# Reshaping a minibinder against a PAS domain-containing protein

A phenylalanine on a strand marks this binding site, amid other hydrophobic side chains and charged loops. The target is a PAS domain-containing protein from Stappiaceae, possibly just one domain of it.

Target sequence: MSNNTFVEPLPLSNVESGLAGERAQFLLNTWKDNSGVMIRDSRMTKLSPWLLLTLPSAEPGDVPKITFAGNQTTFRRFFPHALDSEAQKPATSFLPSVYRKGVADAYQTAIRGEPWLDIQRTGNRLGAGVPDMTLQRLLVRFETRSGIVRIFCLMELLEIHEQRDLSDHTRHPHYCPQKPDWHPAYQAMVPPMSERCARIG

Starting minibinder, 84 residues: SRIVRLARQLFALMNGDADFARQLKRGFRQLIRDIQAEQARVARARRRARSAEERRELERDERFLAHILEKAKNYLEAYELMTP

Here is the predicted structure of the unmutated complex.
Amino acid sequence: MSNNTFVEPLPLSNVESGLAGERAQFLLNTWKDNSGVMIRDSRMTKLSPWLLLTLPSAEPGDVPKITFAGNQTTFRRFFPHALDSEAQKPATSFLPSVYRKGVADAYQTAIRGEPWLDIQRTGNRLGAGVPDMTLQRLLVRFETRSGIVRIFCLMELLEIHEQRDLSDHTRHPHYCPQKPDWHPAYQAMVPPMSERCARIG
Amino acid sequence: SRIVRLARQLFALMNGDADFARQLKRGFRQLIRDIQAEQARVARARRRARSAEERRELERDERFLAHILEKAKNYLEAYELMTP
């Protein structure tokens, strides 16, 4: 068993009591009330901007493939180009391997059908230009009656910690060369298409 | 191009409003149809390619279209799962 010092499991009772926030409480209660079966519900629609969905499989030590990321997610905030229509590599490749390895075990638990709550202090593990943060993660598995299975990830950004990191902001190996223009009021904005992608039209 | 412009708009315009989510689903369905039509056109052009350079360009276009199609289908599915 790997010792993951930056990810700390938390009891699910924090979600049930509301200590993990209203979005987490709604998501877990929906999972419980429907025995892990996904229902088509406008309240789930309202949550979708904060949800990241993944396939229900991953290699050990890695994270599953992301199939959807809402525009209010921490992932979109700090890796906005990873899900651009023009991006031609897996969105998870934008996450450094040290981070992917550290967060991977929880996905295996969720894939087996056990909801999972944790808190993470990321340090510099997300790479240059991404601050040290405290993140809360809730993972639940939903299955449709037709057999589609997805892992729902709700990541809450609890705190951004000020860090003096002047050493290596230019060496982020997974970062798109264009700086993301991420703004909450313009959360639907996508950067202009690069010239290398323009010829399809 | 029209496909790229539509994709940029649709991937950027996500919110929790159910009426808007239904509009997004219709948009993703149209995007998927447009991509598939373009895939057919590029496949025909690739079969008629007369140079290695032209073939490489068309193969790059095929890979790009396949990539966008996968993303569009994943997003349509997510909205179908999460909306009435």
């Amino acid at each position: 068993m790997s010792n993951n010092t930056f990810v700390e499991p938390l009891p699910l009772s924090n979600v049930e009591s509301g200590l993990a926030g209203e979005r987490a409480q709604f998501l877990l209660n929906t999972w419980k009330d429907n025995s892990g079966v996904m229902i088509r519900d406008s309240r789930m629609t309202k949550l979708s901007p904060w949800l990241l969905l993944t396939l229900p499989s991953a290699e050990p030590g890695d994270v599953p493939k992301i199939t959807f990321a809402g525009n209010q997610t921490t992932f979109r905030r700090f890796f906005p180009h990873a899900l651009d229509s023009e991006a031609q590599k897996p969105a998870t490749s934008f996450l450094p391997s040290v981070y992917r390895k550290g967060v991977a075990d929880a996905y295996q638990t969720a894939i087996r059908g056990e909801p999972w709550l944790d808190i993470q202090r990321t340090g510099n593990r997300l790479g240059a230009g991404v601050p040290d943060m405290t993140l809360q993660r809730l993972l639940v598995r939903f299955e449709t009656r037709s057999g589609i299975v997805r892992i729902f990830c709700l990541m809450e950004l609890l705190e951004i910690h000020e860090q003096r990191d002047l050493s290596d902001h230019t060496r982020h190996p997974h970062y798109c060369p264009q700086k993301p223009d991420w703004h909450p009021a313009y959360q639907a904005m996508v950067p202009p298409m690069s010239e290398r992608c323009a010829r399809i039209g | 191009s029209r496909i790229v412009r539509l994709a940029r708009q649709l991937f950027a315009l996500m919110n929790g409003d159910a009426d808007f989510a239904r509009q997004l689903k219709r948009g993703f369905r149209q995007l998927i149809r447009d991509i598939q039509a373009e895939q057919a056109r590029v496949a025909r052009a690739r079969r008629r390619a007369r140079s290695a350079e032209e073939r490489r360009e068309l193969e790059r276009d095929e890979r790009f279209l396949a990539h966008i199609l996968e993303k569009a289908k994943n997003y349509l599915e997510a909205y179908e799962l999460m909306t009435p």

All structures and effects on binding here are computed predictions, not measurements.

That phenylalanine is target F68. Initially, binder M14 on helix 1 lies against it, as do Y75, A78, Y79 and M82 on helix 3, while the binder's tail meets the target's R40 loop. Each mutant is made from, and compared with, the working design, the best so far. Mutations always name binder residues.

## A7L and F64Y

What do a larger residue 7 and a hydroxyl at 64 do? Predicted binding is improved, and both mutations are kept. On helix 3, residue 64 moves from target E86 and Q88 to S85, while L7 finds no lasting partner. Binder M82 gains a backbone hydrogen bond with target D41, though binder R8 loses its salt bridge. Neither mutation can be credited alone.

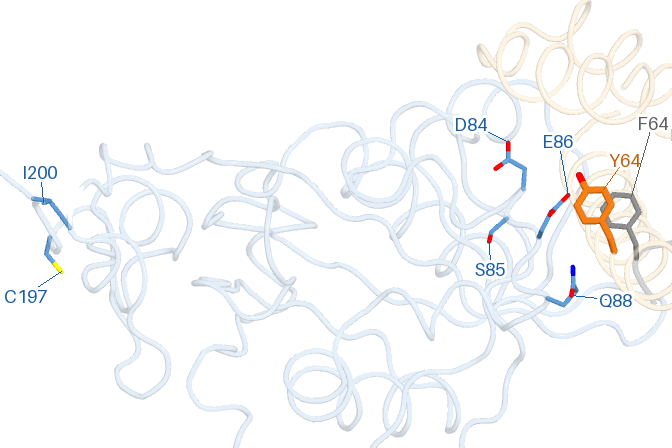
F64Y, old side chain gray and new orange, with target S85, E86 and Q88 in blue. In every panel, a dashed line is a polar contact in that particular model; the description keeps to bonds found in a majority of the models.

## V4A and K71Q

What if residue 4 shrinks and 71 loses its charge? The modelled interface deteriorates. Position 4 has no steady contact either way, so the likelier cause is losing the lysine's hydrogen bond to the backbone of target L83.

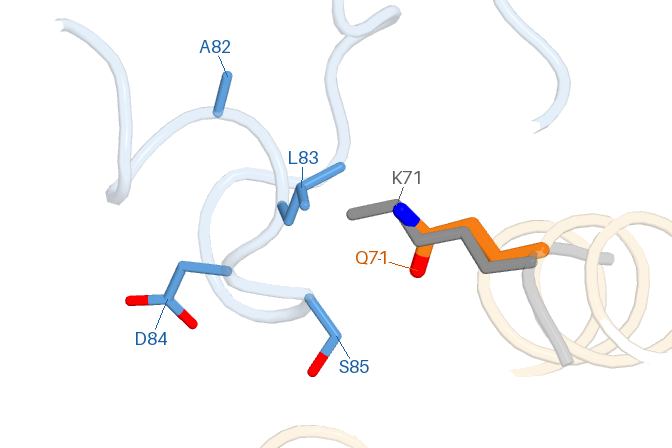
K71Q beside target L83, D84 and S85.

## N15D and A21L

How do an acid on helix 1 and a leucine on helix 2 fare? Predicted binding is greatly reduced. L21 rests against target T45 and D15 only grazes target S48 and P49, while binder M82 loses target M38 and D41. The pair may disturb the methionine's seating.

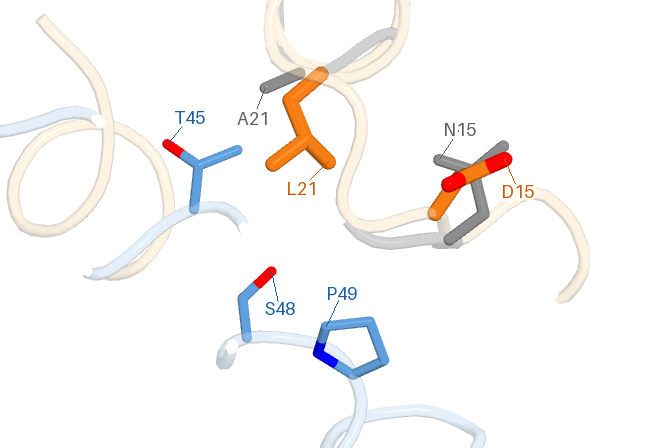
N15D and A21L near target T45, S48 and P49.

## M14R and A78K

What follows from two new positive charges? The modelled interface deteriorates sharply, and the binder cannot be placed reliably. Both original residues touched target F68, whose hydrophobic surroundings probably suit long, charged side chains poorly.

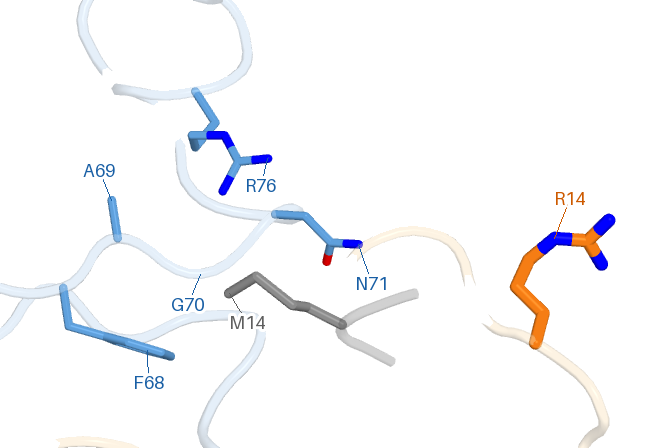
M14R laid onto the earlier pose, near target F68, N71 and R76.

## A12P and L81V

How does the binder take a proline at 12 and a valine at 81? Predicted binding is much reduced. V81 keeps target T144 and I148, but the pose shifts and binder M14 leaves target F68. Proline, lacking a backbone NH, may distort helix 1.

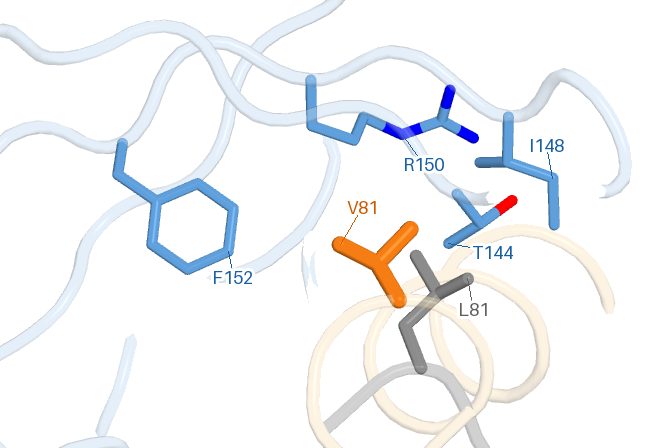
L81V among target T144, I148 and F152.

## V4A, M14Q, Q23E and K71Q

What happens when V4A and K71Q return with two companions? The modelled interface improves, and all four carry forward. Q14 gives up methionine's packing against target F68. In a shifted pose, binder N15 hydrogen bonds to target N71 and R76, and binder Q71 engages target L83. Since E23 has no steady contact, M14Q plausibly drives the rearrangement.

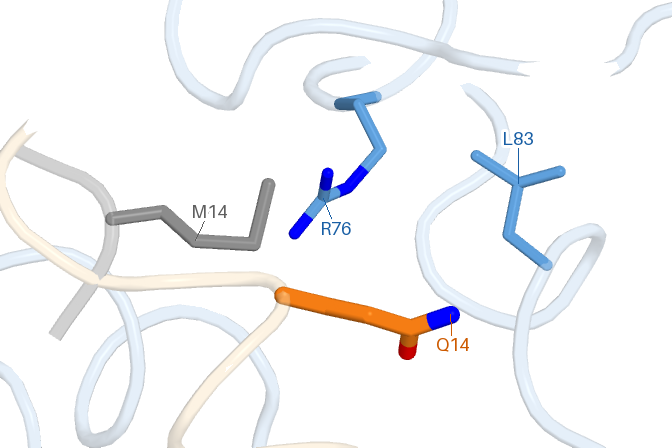
M14Q near target R76 and L83, with the old binder laid onto the new pose.

## L7I and Y75K

Can isoleucine serve at 7 and lysine at 75? Predicted binding is reduced severely. I7 makes no lasting contact. K75 still reaches target F68 but loses the hydrogen bond to target A69, and a charged chain probably replaces ring-against-ring packing poorly.

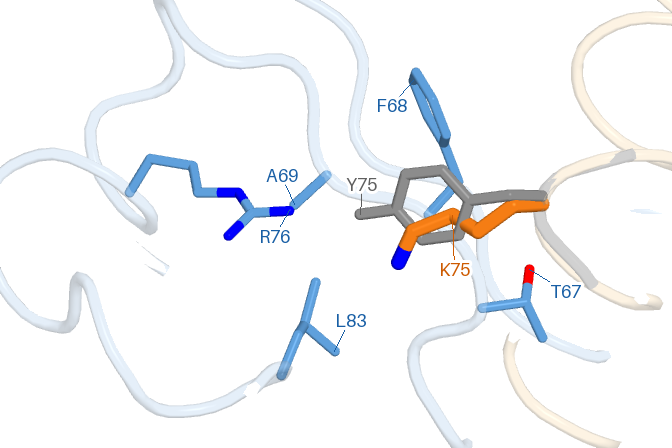
Y75K beside target F68, A69 and R76.

## Y79H and E80V

What do histidine and valine do late in helix 3? Predicted binding is essentially unchanged, so the working design stays. H79 only brushes target F68, perhaps offset by new helix 1 contacts with target H183, A185 and M189. V80 still bonds to target R40 through its backbone, which requires no acid.

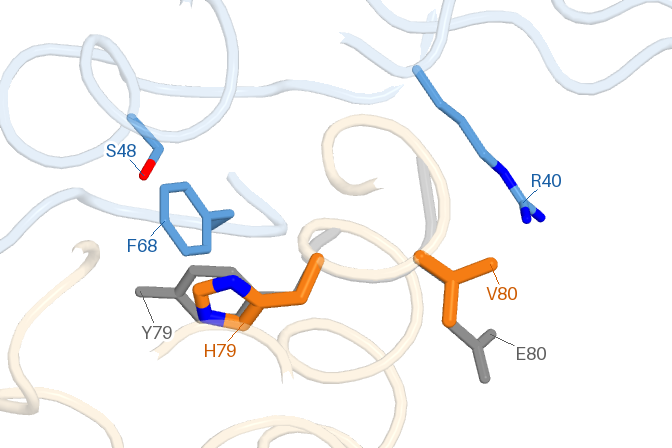
Y79H and E80V with target R40, S48 and F68.

## D17E, I68V, E77A and E80S

What comes of lengthening a loop acid and trimming three helix 3 side chains? The modelled interface deteriorates. A77 cannot keep the salt bridge to target R150, and the pose shifts, with binder Q14 replacing N15 as the partner of target N71 and R76. Either change could contribute.

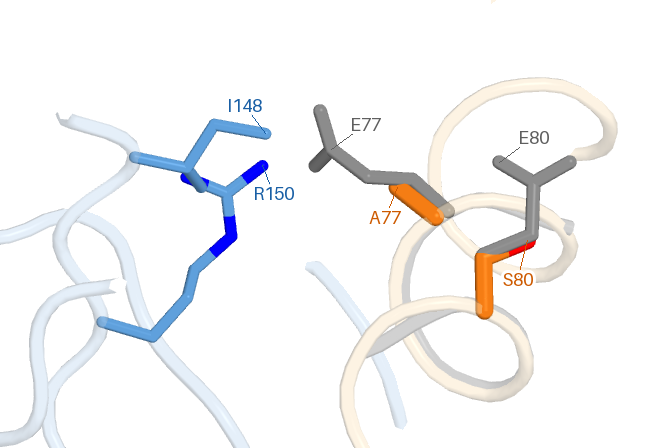
E77A and E80S, with target I148 and R150.

## S1H, N74L, E80D and M82E

How do one N-terminal and three helix 3 mutations fare? Predicted binding is heavily reduced, leaving no trustworthy pose. M82 had nestled among target M38, M44, F68 and F152, where burying a carboxylate should be costly. Replacing N74, which lay against target T67, may also matter.

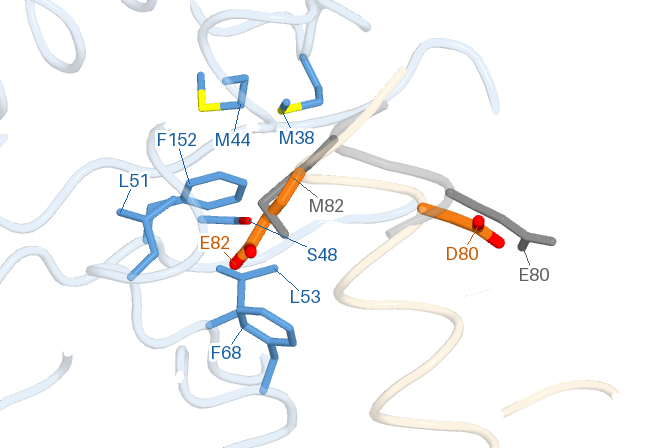
M82E and E80D laid onto the earlier pose, with target M38, M44, F68 and F152.

## E77Y and P84Y

What do two tyrosines bring? Predicted binding is reduced. Y77 lies against target I148 and R150 but forfeits the salt bridge. In the tail, Y84 touches only target R40, whereas proline also fitted against D41 and S42. The added bulk apparently fails to repay these losses.

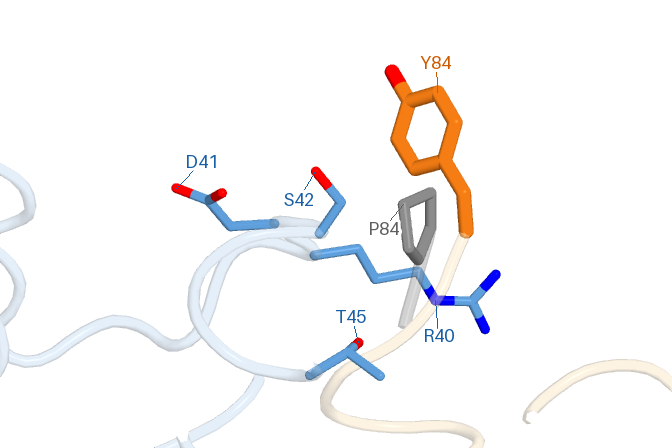
P84Y beside target R40, D41 and S42.

## F11M and Y75F

What if residue 11 loses its ring and 75 its hydroxyl? The modelled interface improves, and this mutant becomes the working design. F75 drops the bond to target A69 but contacts both F68 and L83, a fitting setting for a nonpolar ring. Residue 11 trades target D84 for M189, as binder I3 and L7 join it on the target's H183–M189 stretch. Both changes may help.

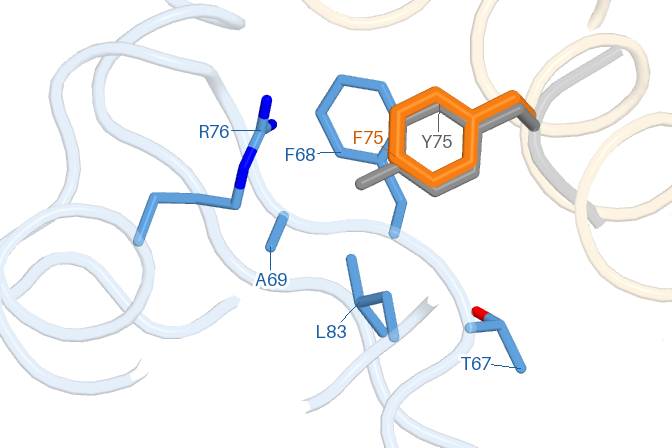
Y75F near target F68, A69 and L83.

## M11K, D19Y, Y79Q and P84D

What does redistributing charge along the binder do? Predicted binding is strongly reduced. K11 gains a salt bridge to target D84, but helix 1 loses contacts along target H183–M189. Y19 forfeits a salt bridge to target K46, and binder Q79 and D84 scarcely reach the target. The losses likely add up.

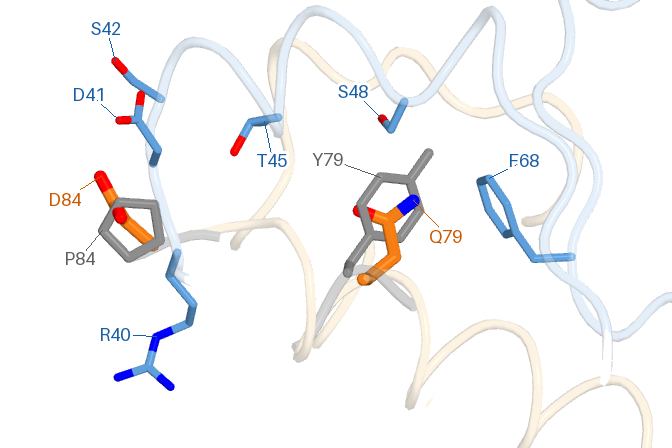
P84D and Y79Q with target R40, D41, S42 and F68.

## N15G, Y64D, Q71K and T83I

What follows from replacing four polar interface residues? The modelled interface deteriorates markedly. G15 loses the hydrogen bonds to target N71 and R76, I83 the one to target T45, and D64 the tyrosine's hold on target D84 and H183. The pose shifts too, so no single cause stands out.

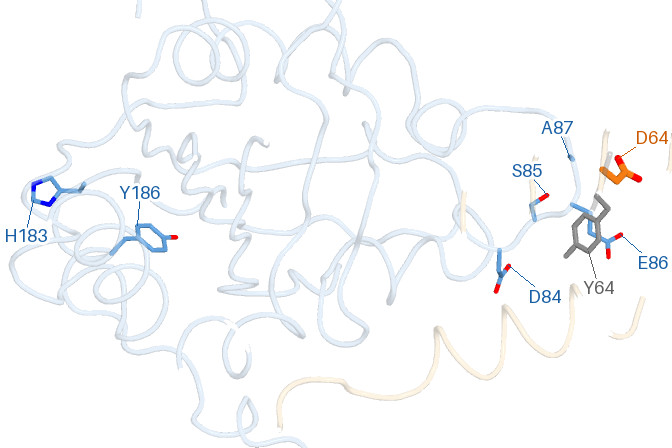
Y64D near target D84, E86 and H183.

## E77F, A78S, Y79N and P84A

How does the C-terminal region respond to this set? Predicted binding is greatly reduced, and no dependable pose emerges. The old residues supplied the salt bridge to target R150 and packing against target F68 and the R40 loop, so several supports probably weaken together.

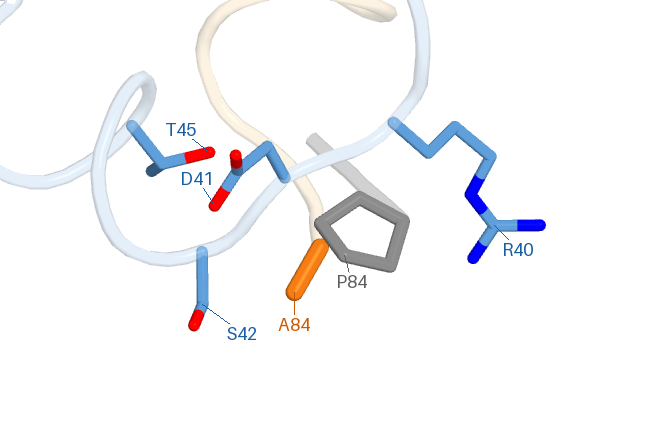
P84A with target R40, D41 and S42.

## F75Y and P84D

What if tyrosine returns at 75 alongside an acidic tail? The modelled interface deteriorates badly. Y75 regains its bond to target A69, but the pose shifts and helix 1 loses target H183, A185 and Y186. The new aspartate lacks proline's packing and may be repelled by target D41. The two effects cannot be separated.

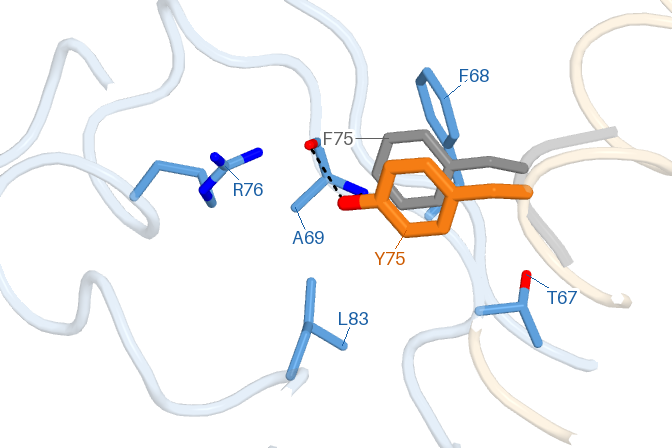
F75Y beside target F68, A69 and L83.

## A21G and F75M

Can glycine stand in at 21 and methionine at 75? Predicted binding is reduced. M75 keeps target F68 but loses L83, suggesting that a ring spans them better. G21 hardly meets the target, like the alanine before it, but may loosen helix 2.

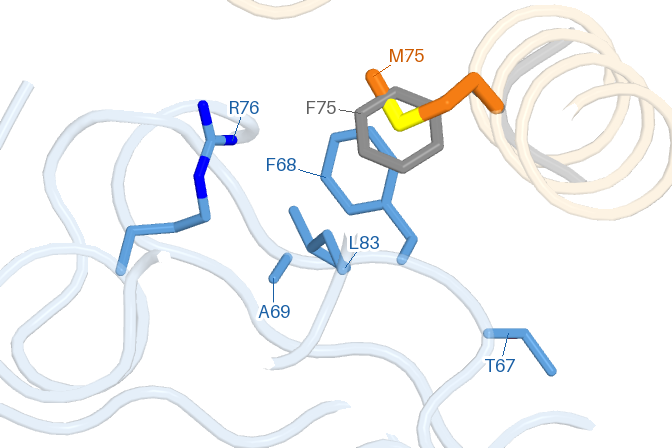
F75M near target F68 and L83.

## N15T, Y64F, Y79F and M82L

What do four swaps of similar size do? Predicted binding is reduced by a wide margin. In a shifted pose, T15 loses the hydrogen bonds to target N71 and R76, and F64 the one to target D84. F79 retains target F68, while L82 stays in the pocket but loses target M38 and D41. The missing hydrogen bonds may explain much of the drop.

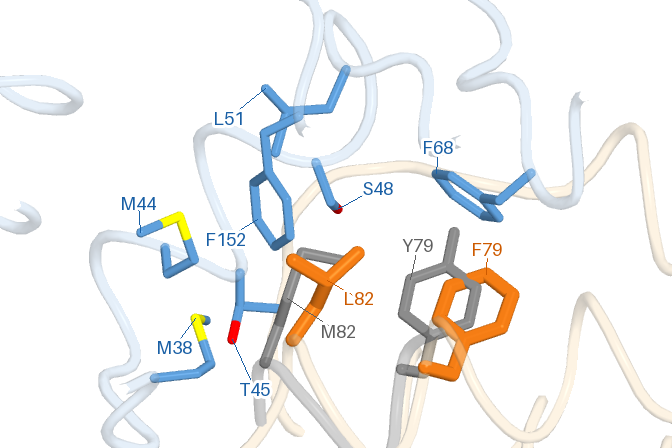
M82L and Y79F among target M38, M44, F68 and F152.

## The final design and what the target wants

The best design comes from the F11M and Y75F mutant, with predicted binding greatly improved over the start. It carries V4A, A7L, F11M, M14Q, Q23E, F64Y, K71Q and Y75F.

Final sequence: SRIARLLRQLMALQNGDADFARELKRGFRQLIRDIQAEQARVARARRRARSAEERRELERDERYLAHILEQAKNFLEAYELMTP

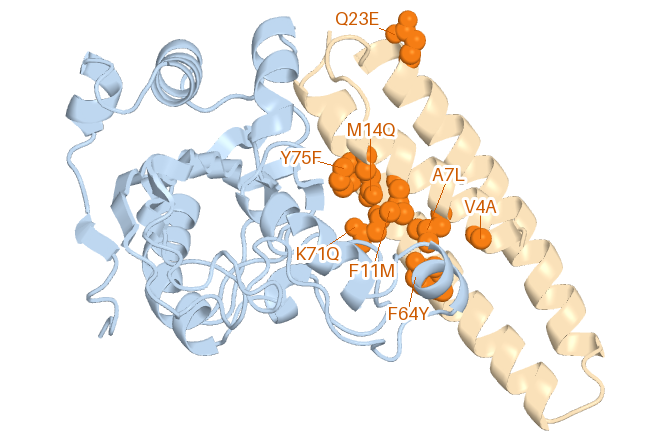
The final complex, target pale blue and binder pale orange, with side chains that differ from the start as orange spheres.

The predictions favor a hydrophobic core on helix 3: phenylalanine at 75 spanning target F68 and L83, alanine at 78, a ring at 79, and methionine at 82 among target M38, M44 and F152. They also favor nonpolar residues at binder positions 3, 7 and 11 against target H183–M189, and proline at 84 against the target's R40 loop.

Around these, the favored design keeps specific polar pairs: binder N15 with target N71 and R76, binder Y64 with the backbone of target D84, binder E77 with target R150, and binder D19 with target K46. Position 80 bonds through its backbone and appears more tolerant.

Because mutations came in groups, these preferences are inferences. The predictions argue against charges beside target F68 or in the methionine pocket, aspartate at the binder's C-terminus, and proline within helix 1.